Mutating an antibody Fv against a GIY-YIG nuclease family protein

The target is a GIY-YIG nuclease family protein from Eubacteriales, possibly a single domain of it.

Target sequence: MDAAKRKDLKDAYRSQTPVGGVYRIRCAGNRRTWVRATRNVAGLQNKFAFSVSIGSCPEPGMRGEWAEYGPQSFSLTVLETLEKKDTQTEREFAEDIAALLDLWNEKNRLDAAD

Starting Fv, numbered sequentially along each chain: VH: QVQLQESGPGLVKPSETLSLTCTVSGGSISRYNSDLGWIRQPPGKGLEWIGSILHGESTYYNPSLKSRVTISVDTSKNQFSLKMNSMTAADTAVYYCARYVLLPSSYGRSSYFDSLGYWGQGTLVTVSS VL: QSALTQPPSVSGAPGQRVAISCTGSSANLGPRQFVHWYQQLPRTAPKLLIYGGRDRASGVPDRFSGSQSGTSASLVITGLQPEDEADYFCQSFDYSLGADVFGTGTKVTVL

The predicted pose of the binder on its target:
């Protein structure tokens, strides 16, 4: 493997900077919604698409809707993303993602109060 | 404080097109946070859902109105619009815009119901020659 | 036309209990088709009271409660107060129509 090819592989690896975020899964059958966080949005989107394709329910709490309305009734929407900084540890990034989810959940409670 | 305000003509001639706008204030419309609906209420009668735009999903319409209704969003103006063609006297009603909000469910941890939590004050549209 | 049926009116004296029924089908009030309730005071917009069958919206007094079973739901008002005089609507999603549906509405009169 020549030096130019090796540099290209390094750049591709570095360009895989983790992008986490907050997402929702919604059942179109009854509009029930789950809000979650992930440290890897792209990986989550792929996992969800695969779960739908093979009929594997993503979470136990969704089993009722999954059985009644089917996998094709479920959709995933990314609500907000957060890029991991080079200066962050995995723990610090996980803490930021958890805080982002808490802000989203708090925003929903405040919207309901008004 | 999220607030919604309907605007448009109060009088529409039969067979013409109604065009209403809902302006959102106290919060911005985004491609992931703009779940909105239009509801109407004929004078002295009940509520009738017209349609909803659920961001990240399809636009849904009342099957009885679907052929003549269009709902759209302009995020740059923080506005939602309703167009309804071929108006008749039966379409005389107060028209509301409303916003869906995610409300925490007691049925399951970290799940939500999608409910109409914010309503505009309504605007009366009369269809008369 | 509404797919959810409510009594046209109920009445009670201050302090009494009233119940408002909402009856539907498996498509709009089955086990996982949750009902929401709205209060509409005279000449005002509807206001969310109960969501997801039984959960109270913020600021709603605990004398308002909701339940659902089978293809029916109920809104109960205990300790009825003069300010509770209003129209009440149930609402759910009808998954066979792909439509939000409202109940026929119930006028609560406080005697």
């Amino acid at each position: 493997m020549d030096a130019a090819k090796r540099k290209d592989l390094k750049d591709a690896y570095r360009s895989q900077t983790p992008v986490g975020g907050v997402y929702r899964i919604r059942c179109a059958g009854n509009r029930r919604t789950w809000v979650r966080a992930t440290r890897n949005v792209a990986g989550l989107q792929n996992k969800f698409a695969f779960s739908v394709s093979i009929g594997s329910c993503p979470e136990p709490g969704m089993r009722g809707e999954w059985a009644e309305y089917g996998p094709q009734s479920f959709s995933l929407t990314v609500l907000e993303t957060l890029e991991k900084k080079d200066t962050q540890t995995e723990r610090e990034f996980a803490e930021d993602i958890a805080a982002l989810l808490d802000l989203w959940n708090e925003k929903n409670r405040l919207d309901a109060a008004d | 404080q999220v607030q919604l305000q309907e605007s448009g003509p109060g009088l529409v001639k039969p067979s013409e097109t109604l065009s209403l706008t809902c302006t959102v204030s106290g919060g911005s419309i985004s491609r992931y946070n703009s779940d909105l609906g239009w509801i109407r209420q004929p004078p002295g009668k009940g509520l009738e859902w017209i349609g909803s735009i659920l961001h990240g999903e399809s636009t849904y319409y009342n099957p009885s109105l679907k052929s003549r209704v269009t709902i759209s969003v302009d995020t740059s103006k923080n506005q939602f619009s309703l167009k309804m063609n071929s108006m008749t006297a039966a379409d005389t009603a107060v028209y509301y815009c409303a916003r869906y909000v995610l409300l925490p469910s007691s049925y399951g941890r970290s799940s939500y119901f999608d409910s109409l939590g914010y309503w505009g004050q309504g605007t009366l549209v009369t269809v008369s020659s | 036309q509404s797919a959810l049926t409510q009594p046209p009116s109920v009445s009670g004296a201050p302090g009494q209990r009233v119940a408002i029924s909402c009856t539907g089908s498996s498509a709009n009030l089955g086990p996982r088709q949750f009902v929401h309730w709205y209060q509409q005071l005279p000449r005002t917009a509807p206001k969310l009271l109960i969501y997801g069958g039984r959960d109270r919206a913020s600021g709603v007094p605990d004398r308002f409660s909701g339940s659902q079973s089978g293809t029916s739901a109920s809104l109960v008002i205990t300790g009825l107060q003069p300010e509770d005089e209003a129209d009440y609507f149930c609402q759910s999603f009808d998954y066979s129509l792909g439509a939000d549906v409202f109940g026929t509405g119930t006028k609560v009169t406080v005697l």

Every structure and effect described here comes from computational prediction, and none has been measured.

The first round combines VH L102N and G108D in CDR-H3, and predicted affinity is about the same. N102 trades packing on target T33 for a hydrogen bond to target R24, and D108 forms a salt bridge with target R32. Meanwhile VH Y118 loses its contacts with target D111 and D114, which may offset the additions. The starting design remains the parent sequence.

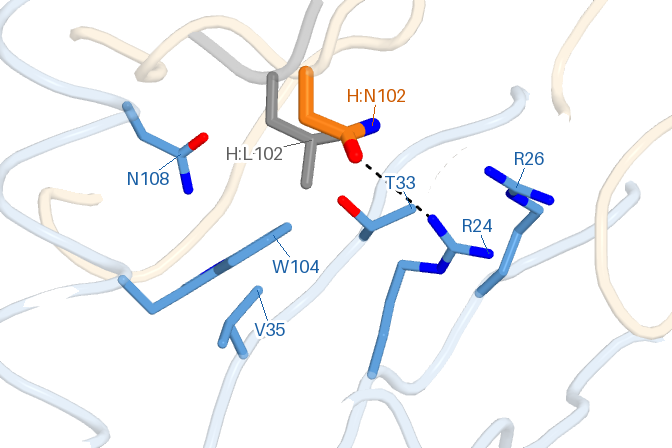
VH L102N near target R24 and T33, with the old side chain in gray, the new one in orange and target residues in blue. In every panel, a dashed line is a polar contact in that particular model; the text goes by what most predictions agree on, which may be fewer bonds.

Round 2 pairs VH D35Y in CDR-H1 with VH H55D in CDR-H2, for no predicted change. D55 replaces a backbone hydrogen bond to target R24 with a salt bridge, and Y35 packs against and hydrogen-bonds to target R31. However, VH positions 35 and 57 both lose salt bridges to target R26. Neither mutation is kept.

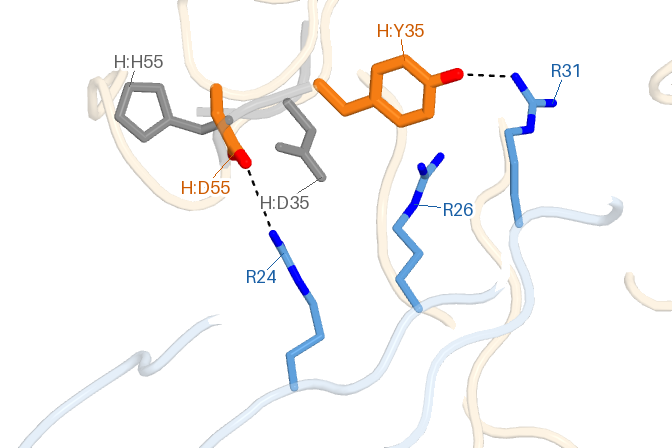
VH D35Y and H55D with target R24, R26 and R31.

In round 3, VH L102A with VL R32I in CDR-L1 is predicted to be harmless, and the parent sequence stands. Alanine gives up the packing on target T33. Isoleucine loses a salt bridge to target E68, but removes a positive charge near target R32 and still lies against target G64, E65 and Y69, so these effects may balance.

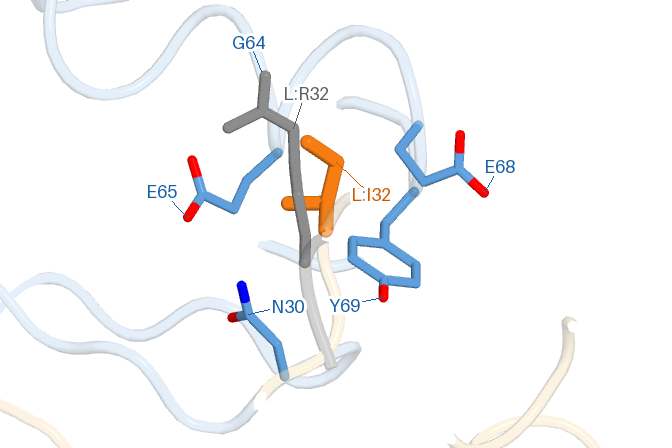
VL R32I with target N30, G64, E65, E68 and Y69.

Round 4 introduces VH H55D with VH S110G in CDR-H3, and predicted affinity is higher. D55 forms salt bridges with target R24 and R26, while VH E57 loses its own to R26. G110 keeps the backbone hydrogen bond to target R36 and adds a main-chain pairing with target V35. Glycine may ease the loop against this strand, though neither mutation is tested alone. Both enter the parent sequence.

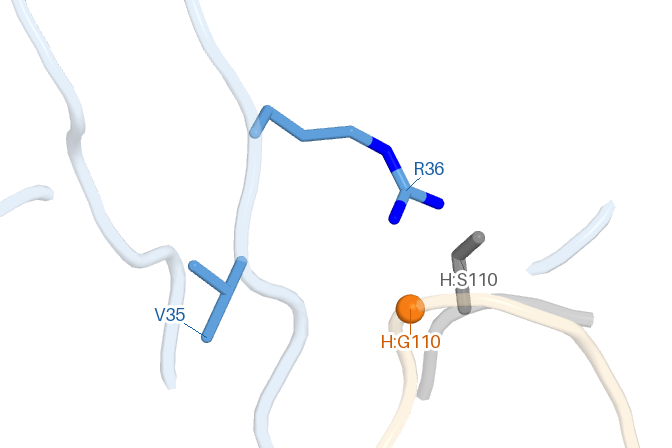
VH S110G beside target V35 and R36.

Round 5 combines the reversion VH G110S with VL G53N in CDR-L2. This design is predicted to bind worse and is dropped. Serine retains the backbone bonds to target V35 and R36, and VL position 53 has no stable target contact either way, so the contacts leave the result unexplained.

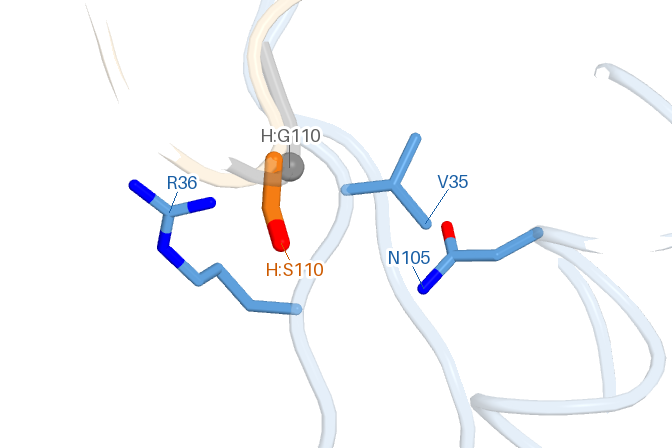
VH G110S with target V35, R36 and N105.

VH L103I and G110K, both in CDR-H3, give a predicted loss in round 6 and are discarded. I103 still packs on target A112 and K110 keeps the backbone bonds, although VL R32 loses a salt bridge to target E65. Together with the previous round, this suggests a preference for glycine at VH 110, but a second mutation clouds each comparison.

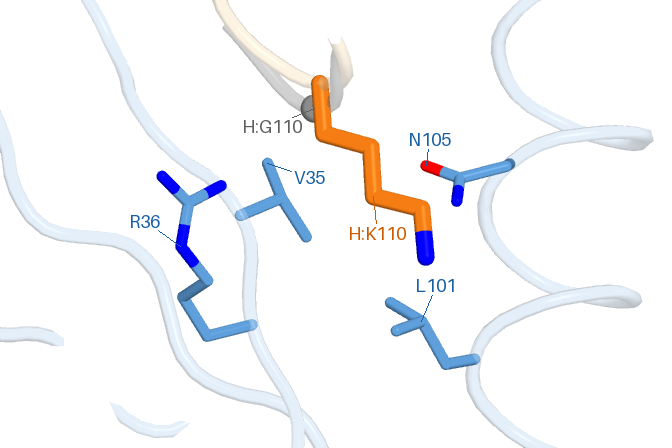
VH G110K with target V35, R36, L101 and N105.

Round 7 tests VH G108E alone, and predicted affinity holds level. Where glycine had no lasting contact, glutamate forms salt bridges with target R32 and R36 and a hydrogen bond to target W34. It also approaches target E59, and that repulsion, with the cost of desolvating a charge, may cancel the benefit. Glycine stays.

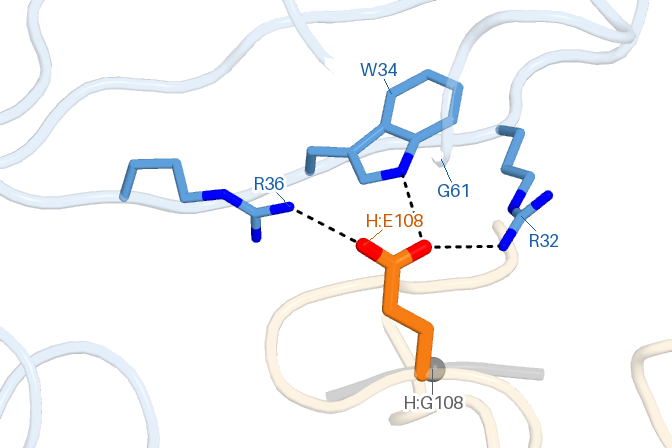
VH G108E with target R32, W34, R36 and G61.

In round 8, VH P104V in CDR-H3 is predicted to be harmless. Valine packs on target R109, whereas proline had no consistent partner. The added contact may be too peripheral to matter, and the mutation is not retained.

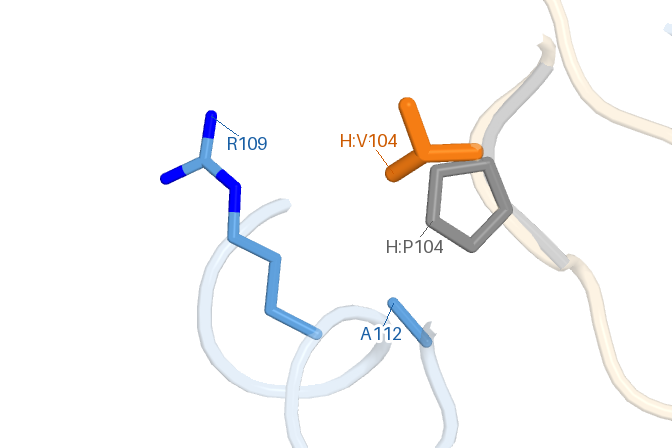
VH P104V near target R109 and A112.

Round 9 makes VL F93Y in CDR-L3, with no predicted gain or loss. Either ring packs on target G29 and R31, and the added hydroxyl finds no hydrogen-bond partner on the target. The parent sequence keeps phenylalanine.

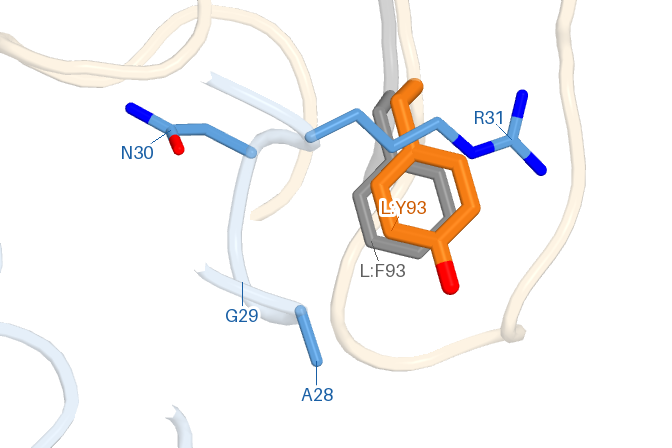
VL F93Y with target A28, G29, N30 and R31.

VL Y95N, also in CDR-L3, leaves predicted affinity about the same in round 10. The smaller asparagine maintains tyrosine's packing on target G29 and Y69, suggesting that an aromatic ring is dispensable here. It is not carried forward.

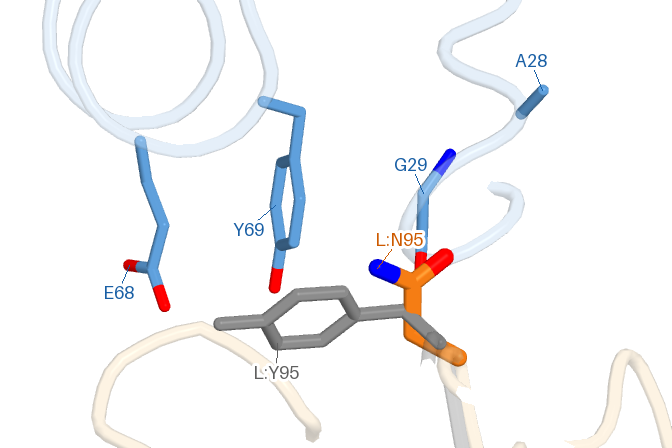
VL Y95N with target A28, G29, E68 and Y69.

Round 11 tests VH Y32L in CDR-H1, which is predicted to bind about as well as the parent sequence and is set aside. Tyrosine packs on target T77 and L79, and leucine on L79 alone. A smaller hydrophobic side chain appears sufficient against this strand.

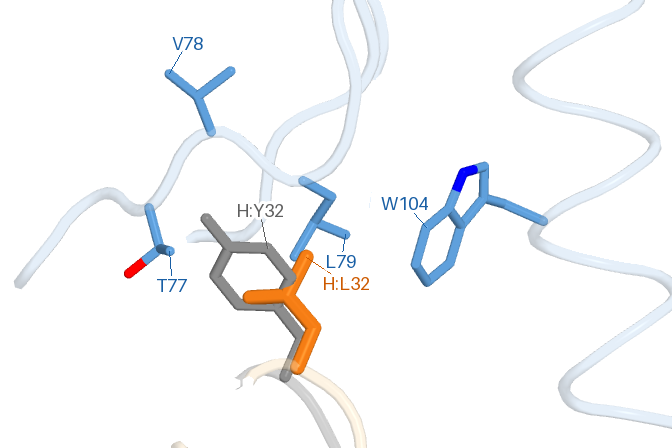
VH Y32L with target T77, V78, L79 and W104.

In round 12, VL Y95M is predicted to be harmful, so tyrosine remains. Methionine packs on target Y69 but no longer on target G29. Since tyrosine and asparagine both reach G29, the flexible methionine may fit this target loop less well.

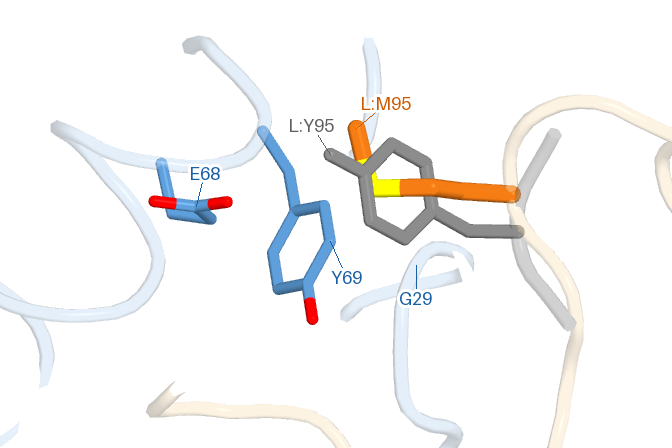
VL Y95M with target G29, E68 and Y69.

Round 13 combines VH S111N in CDR-H3 with VL F93V, and predicted affinity is essentially unchanged. The hydrogen bond from VH 111 moves from target R32 to target W34, while V93 keeps target R31 but loses target G29. Contacts elsewhere are both gained and lost, apparently evening out, and neither mutation is adopted.

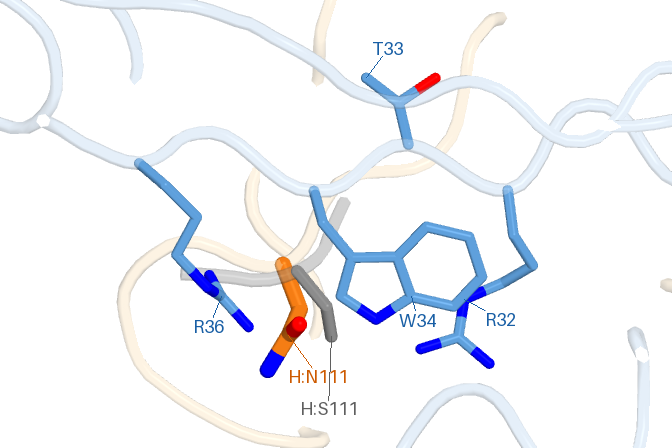
VH S111N with target R32, T33, W34 and R36.

VH Y118R in CDR-H3 and VL D100Q in CDR-L3 are together predicted to be harmless in round 14. R118 shifts a hydrogen bond from the backbone of target D111 to that of target D114, and neutral Q100 forfeits the salt bridge to target R31. Possibly in compensation, VH R99 gains a salt bridge to D111 and VH V101 packs on target D111 and A112. The parent sequence is unchanged.

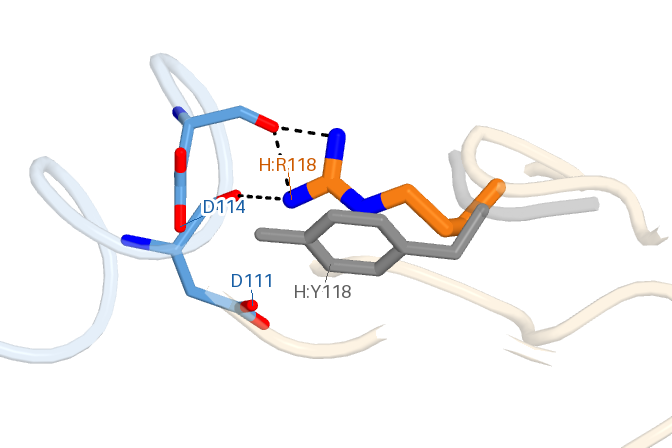
VH Y118R with target D111 and D114.

Round 15 places VH R109P in CDR-H3, with no appreciable change in predicted affinity. Both residues only graze target R36, so this side chain seems to contribute little. Arginine is retained.

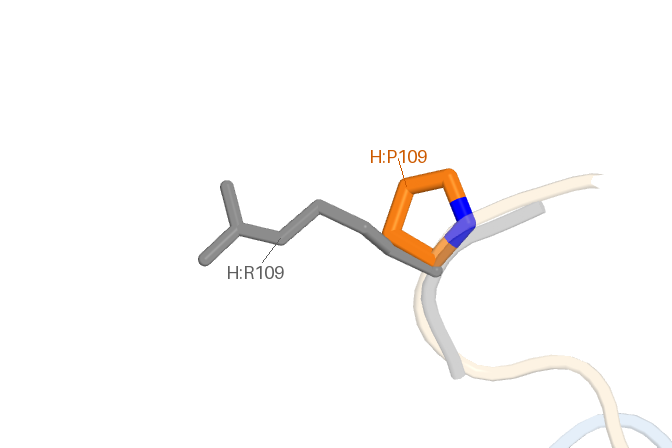
VH R109P, with no target residue close enough to be drawn.

In round 16, VH L103Y gives a predicted gain and joins the parent sequence. Like leucine, tyrosine packs on target A112, while VH R99 gains a salt bridge to target D111 and VH V101 packs on D111 and A112. The larger ring may seat the loop better against this helix. The same neighboring contacts appear in round 14 without a predicted gain, however, so they may be only part of the explanation.

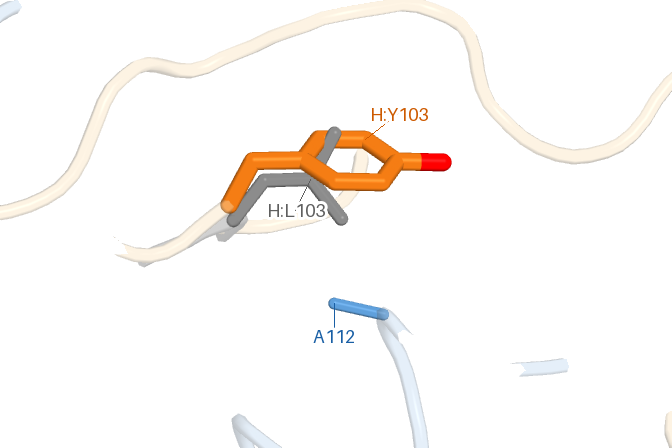
VH L103Y beside target A112.

Round 17 pairs VH Y32I with VL D55E in CDR-L2, and the design is predicted to bind better. In the current parent sequence VH Y32 packs on target L79 and W104, whereas isoleucine keeps only L79. VL position 55 has no persistent target contact with either acid. The contacts do not account for the outcome, and neither mutation can be credited alone. Both are kept.

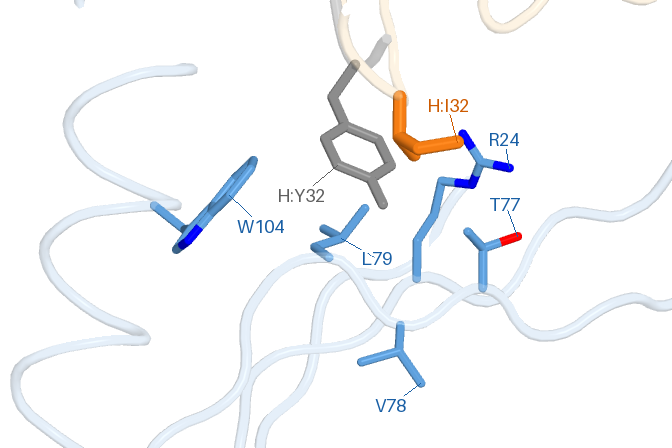
VH Y32I with target R24, T77, V78, L79 and W104.

The best design carries VH Y32I, H55D, L103Y and S110G together with VL D55E. It is predicted to bind far better than the starting design, and its interface is modelled with confidence.

Final sequence: VH: QVQLQESGPGLVKPSETLSLTCTVSGGSISRINSDLGWIRQPPGKGLEWIGSILDGESTYYNPSLKSRVTISVDTSKNQFSLKMNSMTAADTAVYYCARYVLYPSSYGRGSYFDSLGYWGQGTLVTVSS VL: QSALTQPPSVSGAPGQRVAISCTGSSANLGPRQFVHWYQQLPRTAPKLLIYGGRERASGVPDRFSGSQSGTSASLVITGLQPEDEADYFCQSFDYSLGADVFGTGTKVTVL

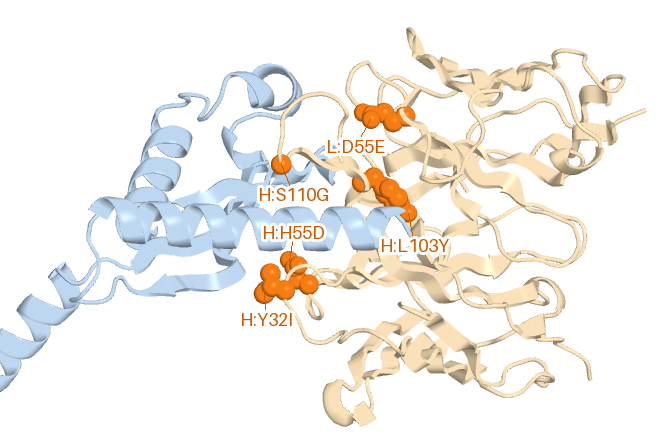
The final complex, with the target in pale blue, the binder in pale orange and side chains that differ from the start as orange spheres.

Against this target, the predictions favor a CDR-H3 that pairs its backbone with the strand running from target R32 to R36. Glycine at VH 110 appears to suit this arrangement, alongside a tyrosine at VH 112 that pairs with target T33 and reaches target N105 and N108. The target's arginines are met by aspartates, with VH D35 and D55 at the R24 and R26 patch and VH D114 and VL D100 at R31. On the terminal helix, the best-supported single choice is tyrosine at VH 103 against target A112, near the VH R99 salt bridge to target D111.

At the margins, the models favor a hydrophobic residue at VH 32 against target L79 and a VL 95 side chain that reaches both target G29 and Y69, with VL R32 and Q33 also engaging that region. They argue against methionine at VL 95 and, less certainly, against serine or lysine at VH 110. Extra salt bridges are no guarantee of higher predicted affinity, as the acidic residues at VH 108 show.